# An antibody Fv against a DUF1840 protein, trial by trial

Our starting design was an antibody Fv that sat across several strands and the adjoining loops of its target, a DUF1840 domain-containing protein from Burkholderiaceae. Every structure here was a computed model, and every outcome a prediction drawn from it rather than a measurement.

The target: MVVTFRSSAAPDIVMLRDLAHYLLGLVGKTLDVRGVILADELPGAITRLEQAIREDTARENAHERSTRMLHTDDPPHPGELAQRAWPLLDMMREACKQGRNVMWVM

The starting design: VH: EVQLVQSGAEVKKPGSSVKVSCKASGGTFSYYAISWVRQAPGQGLEWMGGIFPELDTANYAQKFQGRVTITADESTSTAYMELSSLRSEDTAVYYCAREDLLRPLVDSWGQGTLVTVSS VL: NFMLTQPHSVSESPGKTVTISCTRSSGSIDDLYVYWYQQRPGSAPTTVIYRDSYRPSGVPDRFSGSIDSSSNSASLTISGLKTEDEADYYCQSDGDSPVGMVFGGGTKLTVL

Here is the predicted structure of the unmutated complex.
Amino acid sequence: MVVTFRSSAAPDIVMLRDLAHYLLGLVGKTLDVRGVILADELPGAITRLEQAIREDTARENAHERSTRMLHTDDPPHPGELAQRAWPLLDMMREACKQGRNVMWVM
Amino acid sequence: EVQLVQSGAEVKKPGSSVKVSCKASGGTFSYYAISWVRQAPGQGLEWMGGIFPELDTANYAQKFQGRVTITADESTSTAYMELSSLRSEDTAVYYCAREDLLRPLVDSWGQGTLVTVSS
Amino acid sequence: NFMLTQPHSVSESPGKTVTISCTRSSGSIDDLYVYWYQQRPGSAPTTVIYRDSYRPSGVPDRFSGSIDSSSNSASLTISGLKTEDEADYYCQSDGDSPVGMVFGGGTKLTVL
Repeated sequence: MVVTFRSSAAPDIVMLRDLAHYLLGLVGKTLDVRGVILADELPGAITRLEQAIREDTARENAHERSTRMLHTDDPPHPGELAQRAWPLLDMMREACKQGRNVMWVM
Repeated sequence: EVQLVQSGAEVKKPGSSVKVSCKASGGTFSYYAISWVRQAPGQGLEWMGGIFPELDTANYAQKFQGRVTITADESTSTAYMELSSLRSEDTAVYYCAREDLLRPLVDSWGQGTLVTVSS
Repeated sequence: NFMLTQPHSVSESPGKTVTISCTRSSGSIDDLYVYWYQQRPGSAPTTVIYRDSYRPSGVPDRFSGSIDSSSNSASLTISGLKTEDEADYYCQSDGDSPVGMVFGGGTKLTVL
């Protein structure tokens, strides 16, 4: 089952229900069949999502450095949450800039 | 308090079209969905289609695909439903309903528009 | 898609309690929210329950909604029945399309 995020500010984004449920929860929303993140809610929602991504990325990089102490020193890389959430975060940023809502439908 | 005010009753001949309007007074369409639901005499409620006015995107029940067009004008807070190729079985009361996407909840219904299709 | 099945009619005396069932034909009743509408004769529907069990402002607390996963059904319960409760009642859930609505067949409540 998929969830489609829509805004007049950006192209549609399709993701699996479980990921959509998780991301919406991070920004204080419950996954319903359809819903909205209001334009005036977007600054706070972006901050919450960015913080969760930063924390996840830090945990993944710290774990990788701990398990490969004898290997070459690689630069930090985005965590899994950063990669999966990026399309929605980008939509939210563009919608925030344009003063538009972000909606979703299942 | 939001009220949905629909256009008046119509009598139509088979094969013609009807366009019903639904205006929200004292409210907005920006984060709402608008649905059109009809009720034939003595029958239950039947969903025809709906629209997200801010996105200008409409969806239709399979039964009505190709005969119904739903539009909205966000600047006037008015939605429209046009049904073409009318038949006698299209005689019904046509309602608009507004869904608040924040809760979500259908928070308003229009008063209904009787469309009678007869020769 | 799926169907929602309601009893054709129910009746009960003033002051008593009535329950109207709404059974989902395929898929789980737990997958989507259930809504209930009251329609008095000659009037537009009004919402009495949303999201399974919540009441909109102005709806008396004698109206309640519940879900029974084992019977794959939702129920509207009206306690302390009053004559003004005499109406048609429809359950509704979301359909497969983004804004789709699936209505039950409706139940005529008579208050004797």

Numbering runs sequentially along each chain. Binder residues are called heavy or light, and all others belong to the target.

Target R34 formed salt bridges with heavy E99 and light D94. Heavy F52, heavy L55 and heavy L101 covered strand residues including V105, M103 and V36, respectively. In the target's loops, heavy E54 engaged R100 and N101, while light Y33 hydrogen-bonded to D32.

## Trial 1: heavy Y31N and heavy T57D

Heavy Y31 rested against V36 and L38, and heavy T57 only brushed R6. With asparagine and aspartate in their places, the modelled interface improved, and this became the parent sequence, the base for further replacements.

Heavy N31 kept the L38 contact, heavy D57 formed a salt bridge with R6, and heavy L101 reached M103. The new charge pair may have helped, but neither replacement was tested alone.

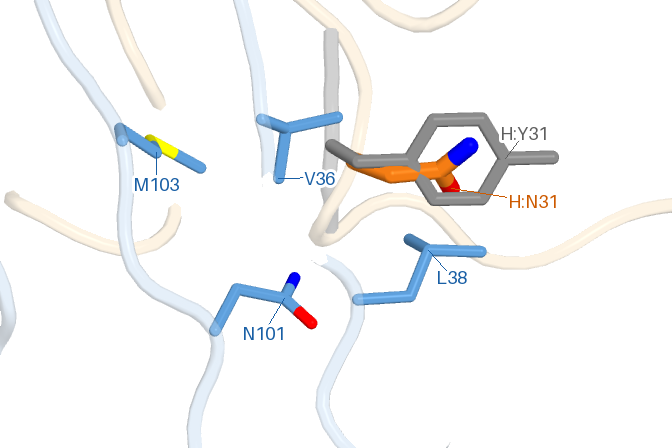
Heavy Y31N near V36, L38 and N101, with the old side chain gray, the new one orange and target residues blue. Dashes in these pictures mark polar contacts in a single prediction; some don't hold up in repeat predictions, and the text doesn't count them.

## Trial 2: heavy P104L

Leucine replaced a proline that now just grazed D32 and R34. This was predicted to be highly advantageous and was carried forward.

Heavy L104 settled against both residues, although light D94 lost its V33 contact. Leucine probably had the reach to cover the nonpolar portions of these charged side chains.

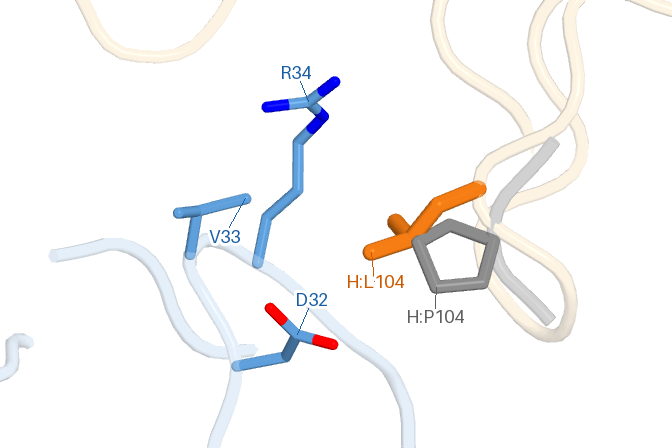
Heavy P104L beside target D32, V33 and R34.

## Trial 3: heavy D57Y, heavy L102A and light V99L

Heavy D57 paired with R6, heavy L102 lay against V36 and L38, and light V99 had no lasting contact. The modelled interface improved, and all three replacements entered the parent sequence.

Heavy Y57 lay along R6, trading the salt bridge for a hydrogen bond. Heavy A102 only skimmed V36 and L38, and light L99 just reached R34. Heavy L101 slipped off R34, and light Y33 off V33. These contacts did not readily explain the gain.

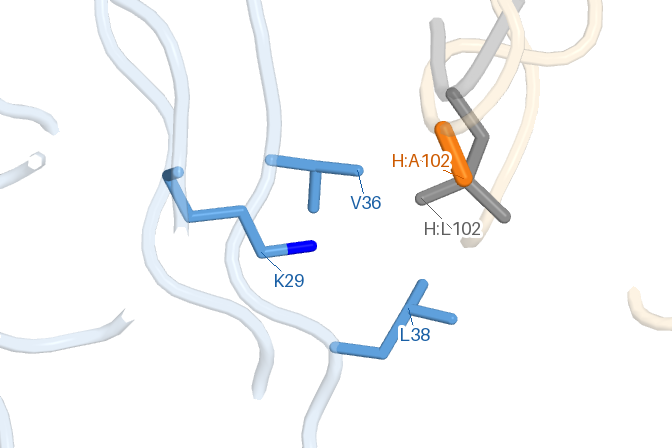
Heavy L102A with target K29, V36 and L38.

## Trial 4: heavy L55H

Heavy L55 nestled among R6, S7 and M103. Histidine here was predicted to be severely damaging, so the parent sequence stood.

Heavy H55 kept S7 and M103 but lost R6, and heavy L101 came away from M103. A flat, polar ring probably fitted this spot less well than leucine.

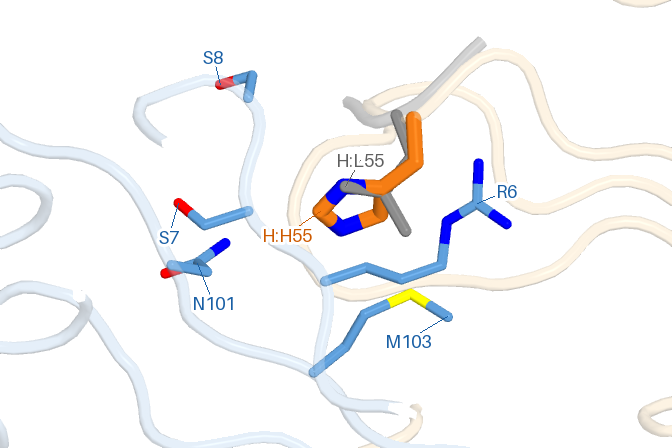
Heavy L55H among target R6, S7 and M103.

## Trial 5: heavy L55F and light P98Q

The same leucine, beside R6, S7 and M103, became phenylalanine, while light P98, against V105, became glutamine. The modelled interface deteriorated sharply, and neither was kept.

Heavy F55 lost S7, and heavy L101 again lost M103. Light Q98 retained V105 and made a backbone hydrogen bond to R34. Both trials at heavy 55 suggested that rings disturbed the packing around M103, though glutamine may have shared the cost here.

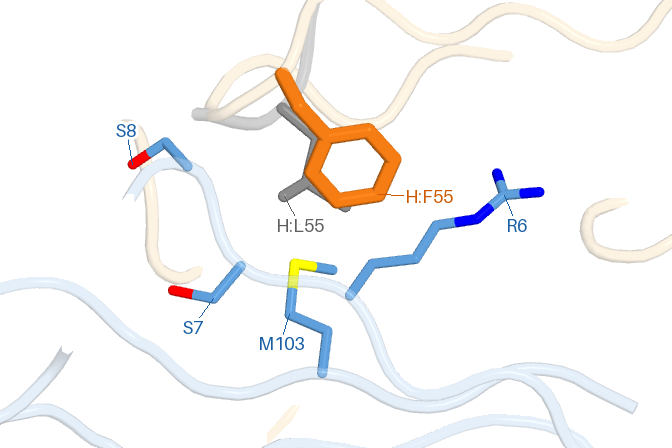
Heavy L55F with target R6, S7, S8 and M103.

## Trial 6: heavy N31K, heavy L101Y and heavy L104Y

Heavy N31 touched L38 and hydrogen-bonded to N101, heavy L101 covered V36 and M103, and heavy L104 covered D32 and R34. The combination was predicted to be very damaging and was dropped.

The binder could no longer be placed reliably, leaving no contacts to interpret. Two bulky tyrosines might have crowded the interface, but the lysine could also have contributed.

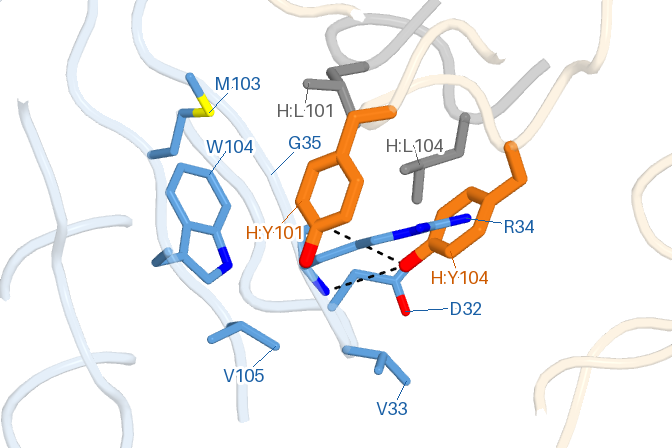
Heavy L101Y and heavy L104Y with target D32, R34 and M103.

## Trial 7: heavy F52N, heavy E99D and light Y35V

Heavy F52 lay over M103 and V105, heavy E99 paired with R34, and light Y35 brushed that arginine. With all three shortened, the modelled interface deteriorated greatly, and the parent sequence stayed.

None of the new residues held a contact, and the binder sat differently. Losing a hydrophobic patch and a salt bridge together probably unseated it. Aspartate has glutamate's charge, but less reach.

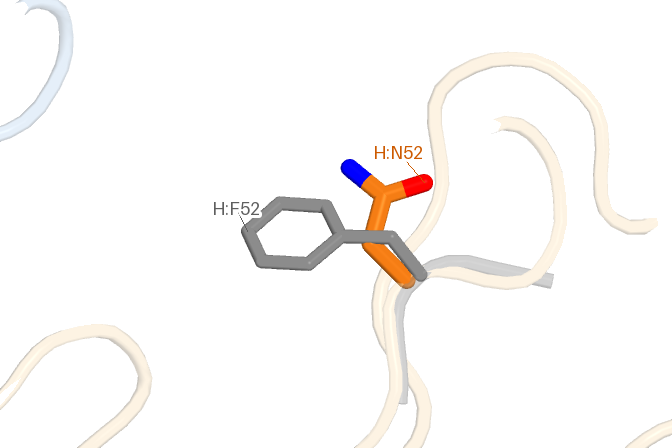
Heavy F52N, with the old binder laid onto the new pose and no target residue close enough to draw.

## Trial 8: heavy N31Y and light D94L

Heavy N31 contacted L38 and N101, while light D94 touched V33 and paired with R34. These replacements were predicted to be strongly damaging and were set aside.

Heavy Y31 covered V36 and L38 without the hydrogen bond to N101. Light L94 kept V33 but could not form the salt bridge. Either polar loss could have mattered.

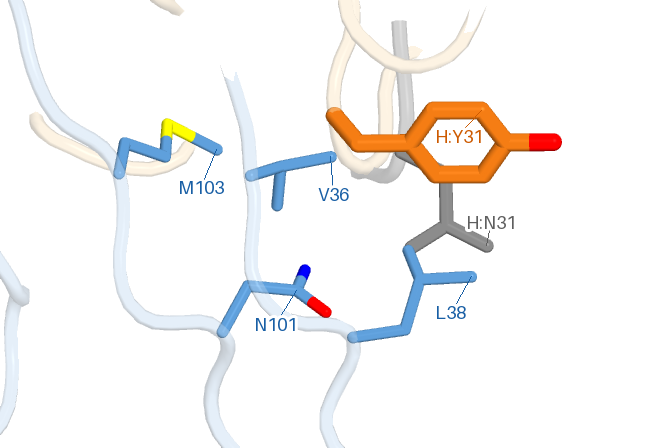
Heavy N31Y near target V36, L38 and N101.

## Trial 9: heavy F52W and light D94S

Tryptophan replaced the phenylalanine over M103 and V105, and serine replaced the aspartate at V33 and R34. A large deterioration of the modelled interface followed, leaving the parent sequence in place.

Heavy W52 kept both partners, but light S94 scarcely reached either of its own. Heavy E54 lost its R100 salt bridge, and heavy L101 lost M103. The repeated cost of removing light D94 pointed to its charge, though it was never replaced alone.

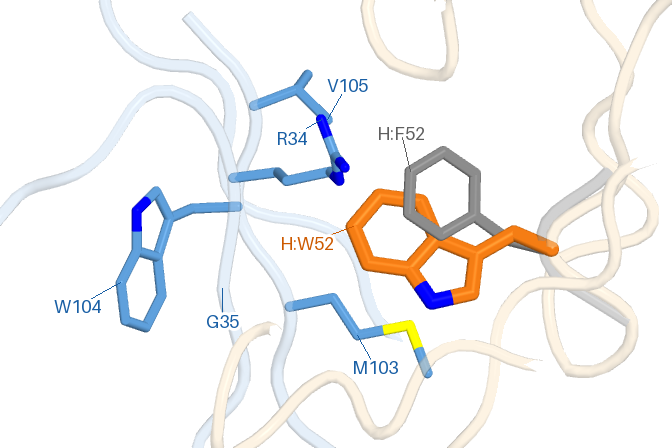
Heavy F52W beside target R34, M103 and V105.

## Trial 10: light Y33H

Light Y33 leaned on D32 and hydrogen-bonded to it. Histidine was predicted to be tolerated, with no clear gain, so tyrosine stayed.

Light H33 preserved both interactions, suggesting that either hydrogen-bonding ring could serve.

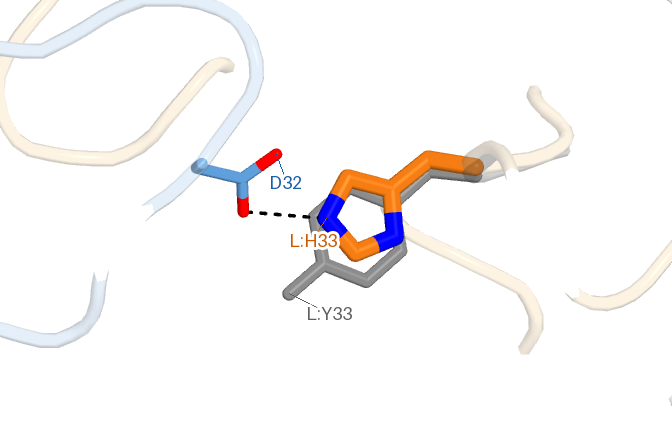
Light Y33H beside target D32.

## Trial 11: heavy E54A, light Y33W and light L99Y

Heavy E54 paired with R100, hydrogen-bonded to the backbone and side chain of N101, and touched M103. Light Y33 held D32, and light L99 grazed R34. The modelled interface deteriorated steeply, and nothing was carried forward.

Heavy A54 only brushed S8 and M103, while heavy N31 lost its bond to N101 and heavy E74 its salt bridge to R100. Light W33 still held D32 and light Y99 pressed against R34, so the missing glutamate seemed the likeliest cause.

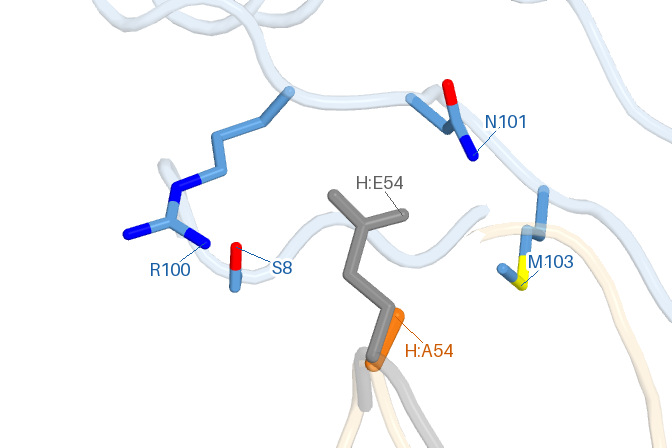
Heavy E54A with target S8, R100, N101 and M103.

## Trial 12: heavy L101Y

Heavy L101 spanned V36 and M103. Tyrosine, introduced alone, was predicted to be highly damaging, and leucine remained.

Heavy Y101 met R34 and V36 but left M103. Heavy F52 lost V105, heavy N31 its bond to N101, and heavy E54 its salt bridge to R100. The larger ring probably pushed neighboring loops out of position.

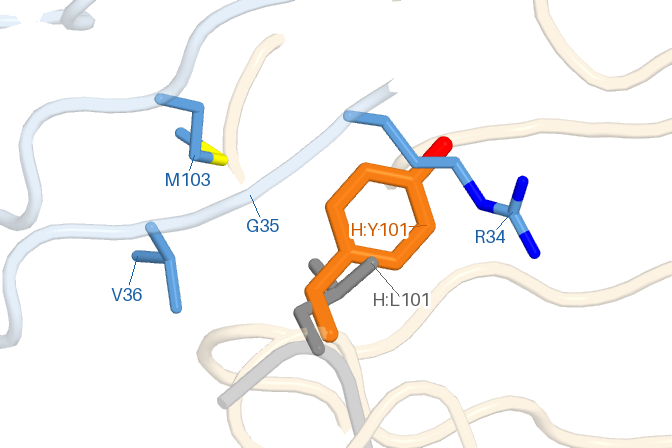
Heavy L101Y among target R34, V36 and M103.

## Trial 13: heavy Y57W

Heavy Y57 lay along R6 and hydrogen-bonded to it. Tryptophan left the modelled interface about as good as before and was not adopted.

Heavy W57 stayed against R6 and reached V105, and that extra packing may have offset the lost hydrogen bond.

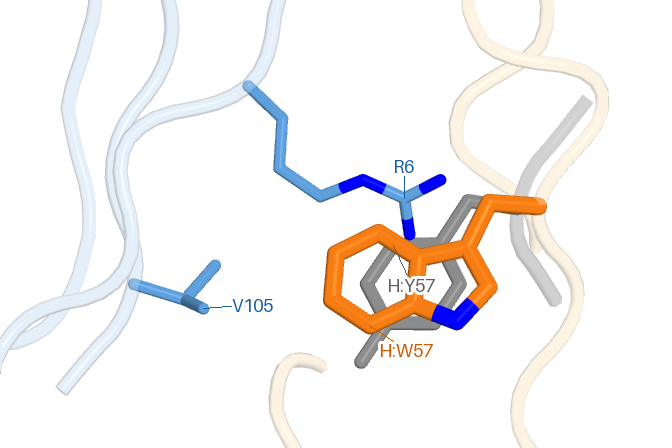
Heavy Y57W with target R6 and V105.

## Trial 14: heavy L104P

The leucine against D32 and R34 reverted to proline. The modelled interface deteriorated greatly, so the parent sequence kept leucine.

Heavy P104 made no lasting contact, and light Y33 lost its hydrogen bond to D32. This mirrored trial 2 and supported the idea that leucine's reach mattered.

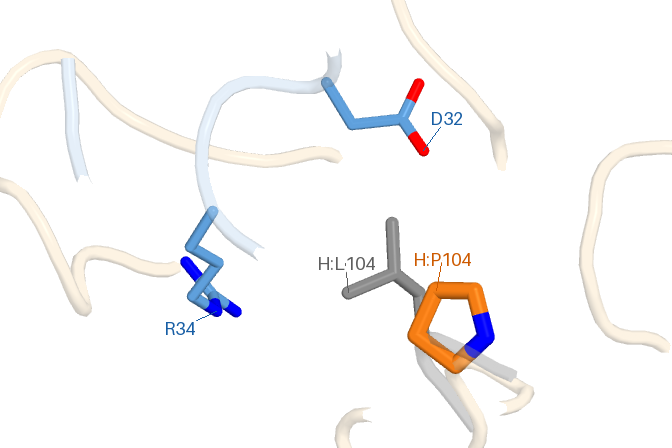
Heavy L104P beside target D32 and R34.

## Trial 15: light Y35L and light L99S

Light Y35 and light L99 each made only glancing contact with R34. Their replacement was predicted to be severely damaging and was not retained.

Neither new residue held the target. Heavy L101 gained R34, while heavy N31 lost its bond to N101 and heavy E54 its R100 salt bridge. One or both original residues may have braced the heavy-chain loops.

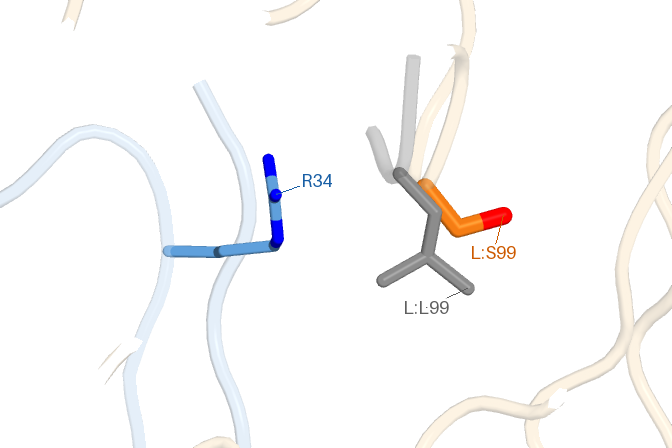
Light L99S with target R34.

## Trial 16: light L32Y

Light L32 just skimmed V33. Tyrosine was predicted to be tolerated without advantage, and the parent sequence stood.

Light Y32 found no stable partner, suggesting that this position contributed little.

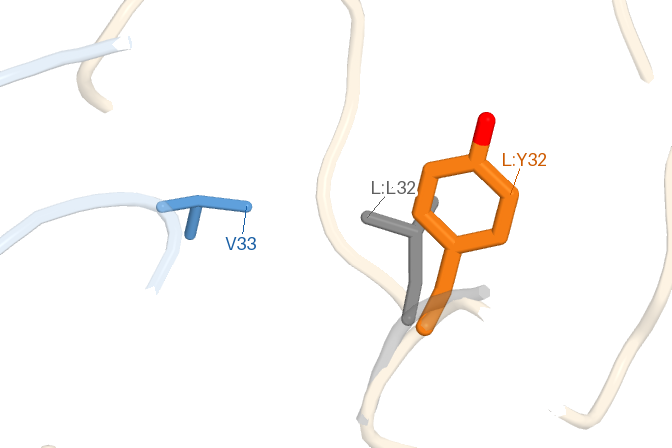
Light L32Y with target V33.

## The design with heavy Y31N, T57Y, L102A and P104L, and light V99L

The best design overall came from trial 3. Its modelled interface was confidently predicted and greatly improved over the start.

The final design: VH: EVQLVQSGAEVKKPGSSVKVSCKASGGTFSNYAISWVRQAPGQGLEWMGGIFPELDYANYAQKFQGRVTITADESTSTAYMELSSLRSEDTAVYYCAREDLARLLVDSWGQGTLVTVSS VL: NFMLTQPHSVSESPGKTVTISCTRSSGSIDDLYVYWYQQRPGSAPTTVIYRDSYRPSGVPDRFSGSIDSSSNSASLTISGLKTEDEADYYCQSDGDSPLGMVFGGGTKLTVL

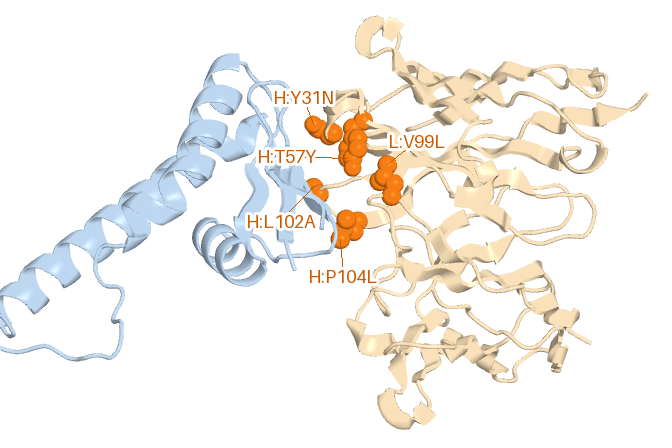
The whole final complex, with the target pale blue, the binder pale orange and side chains that differ from the start as orange spheres.

So what did this target want from a binder? The predictions favored leucine at heavy 55 and heavy 101, around M103, and at heavy 104, against D32 and R34. Single replacements supported each choice.

They also favored phenylalanine at heavy 52 over M103 and V105, glutamate at heavy 54 for R100 and N101, and the acids heavy E99 and light D94 for R34. Asparagine at heavy 31 added a hydrogen bond to N101. These preferences were less certain because they came from combined replacements.

There was room for tyrosine or tryptophan at heavy 57, tyrosine or histidine at light 33, and leucine or tyrosine at light 32. The predictions argued against rings at heavy 55, tyrosine at heavy 101, proline at heavy 104, removing the acids facing R34 and R100, and shrinking light Y35 and light L99 together, however faint their direct contacts.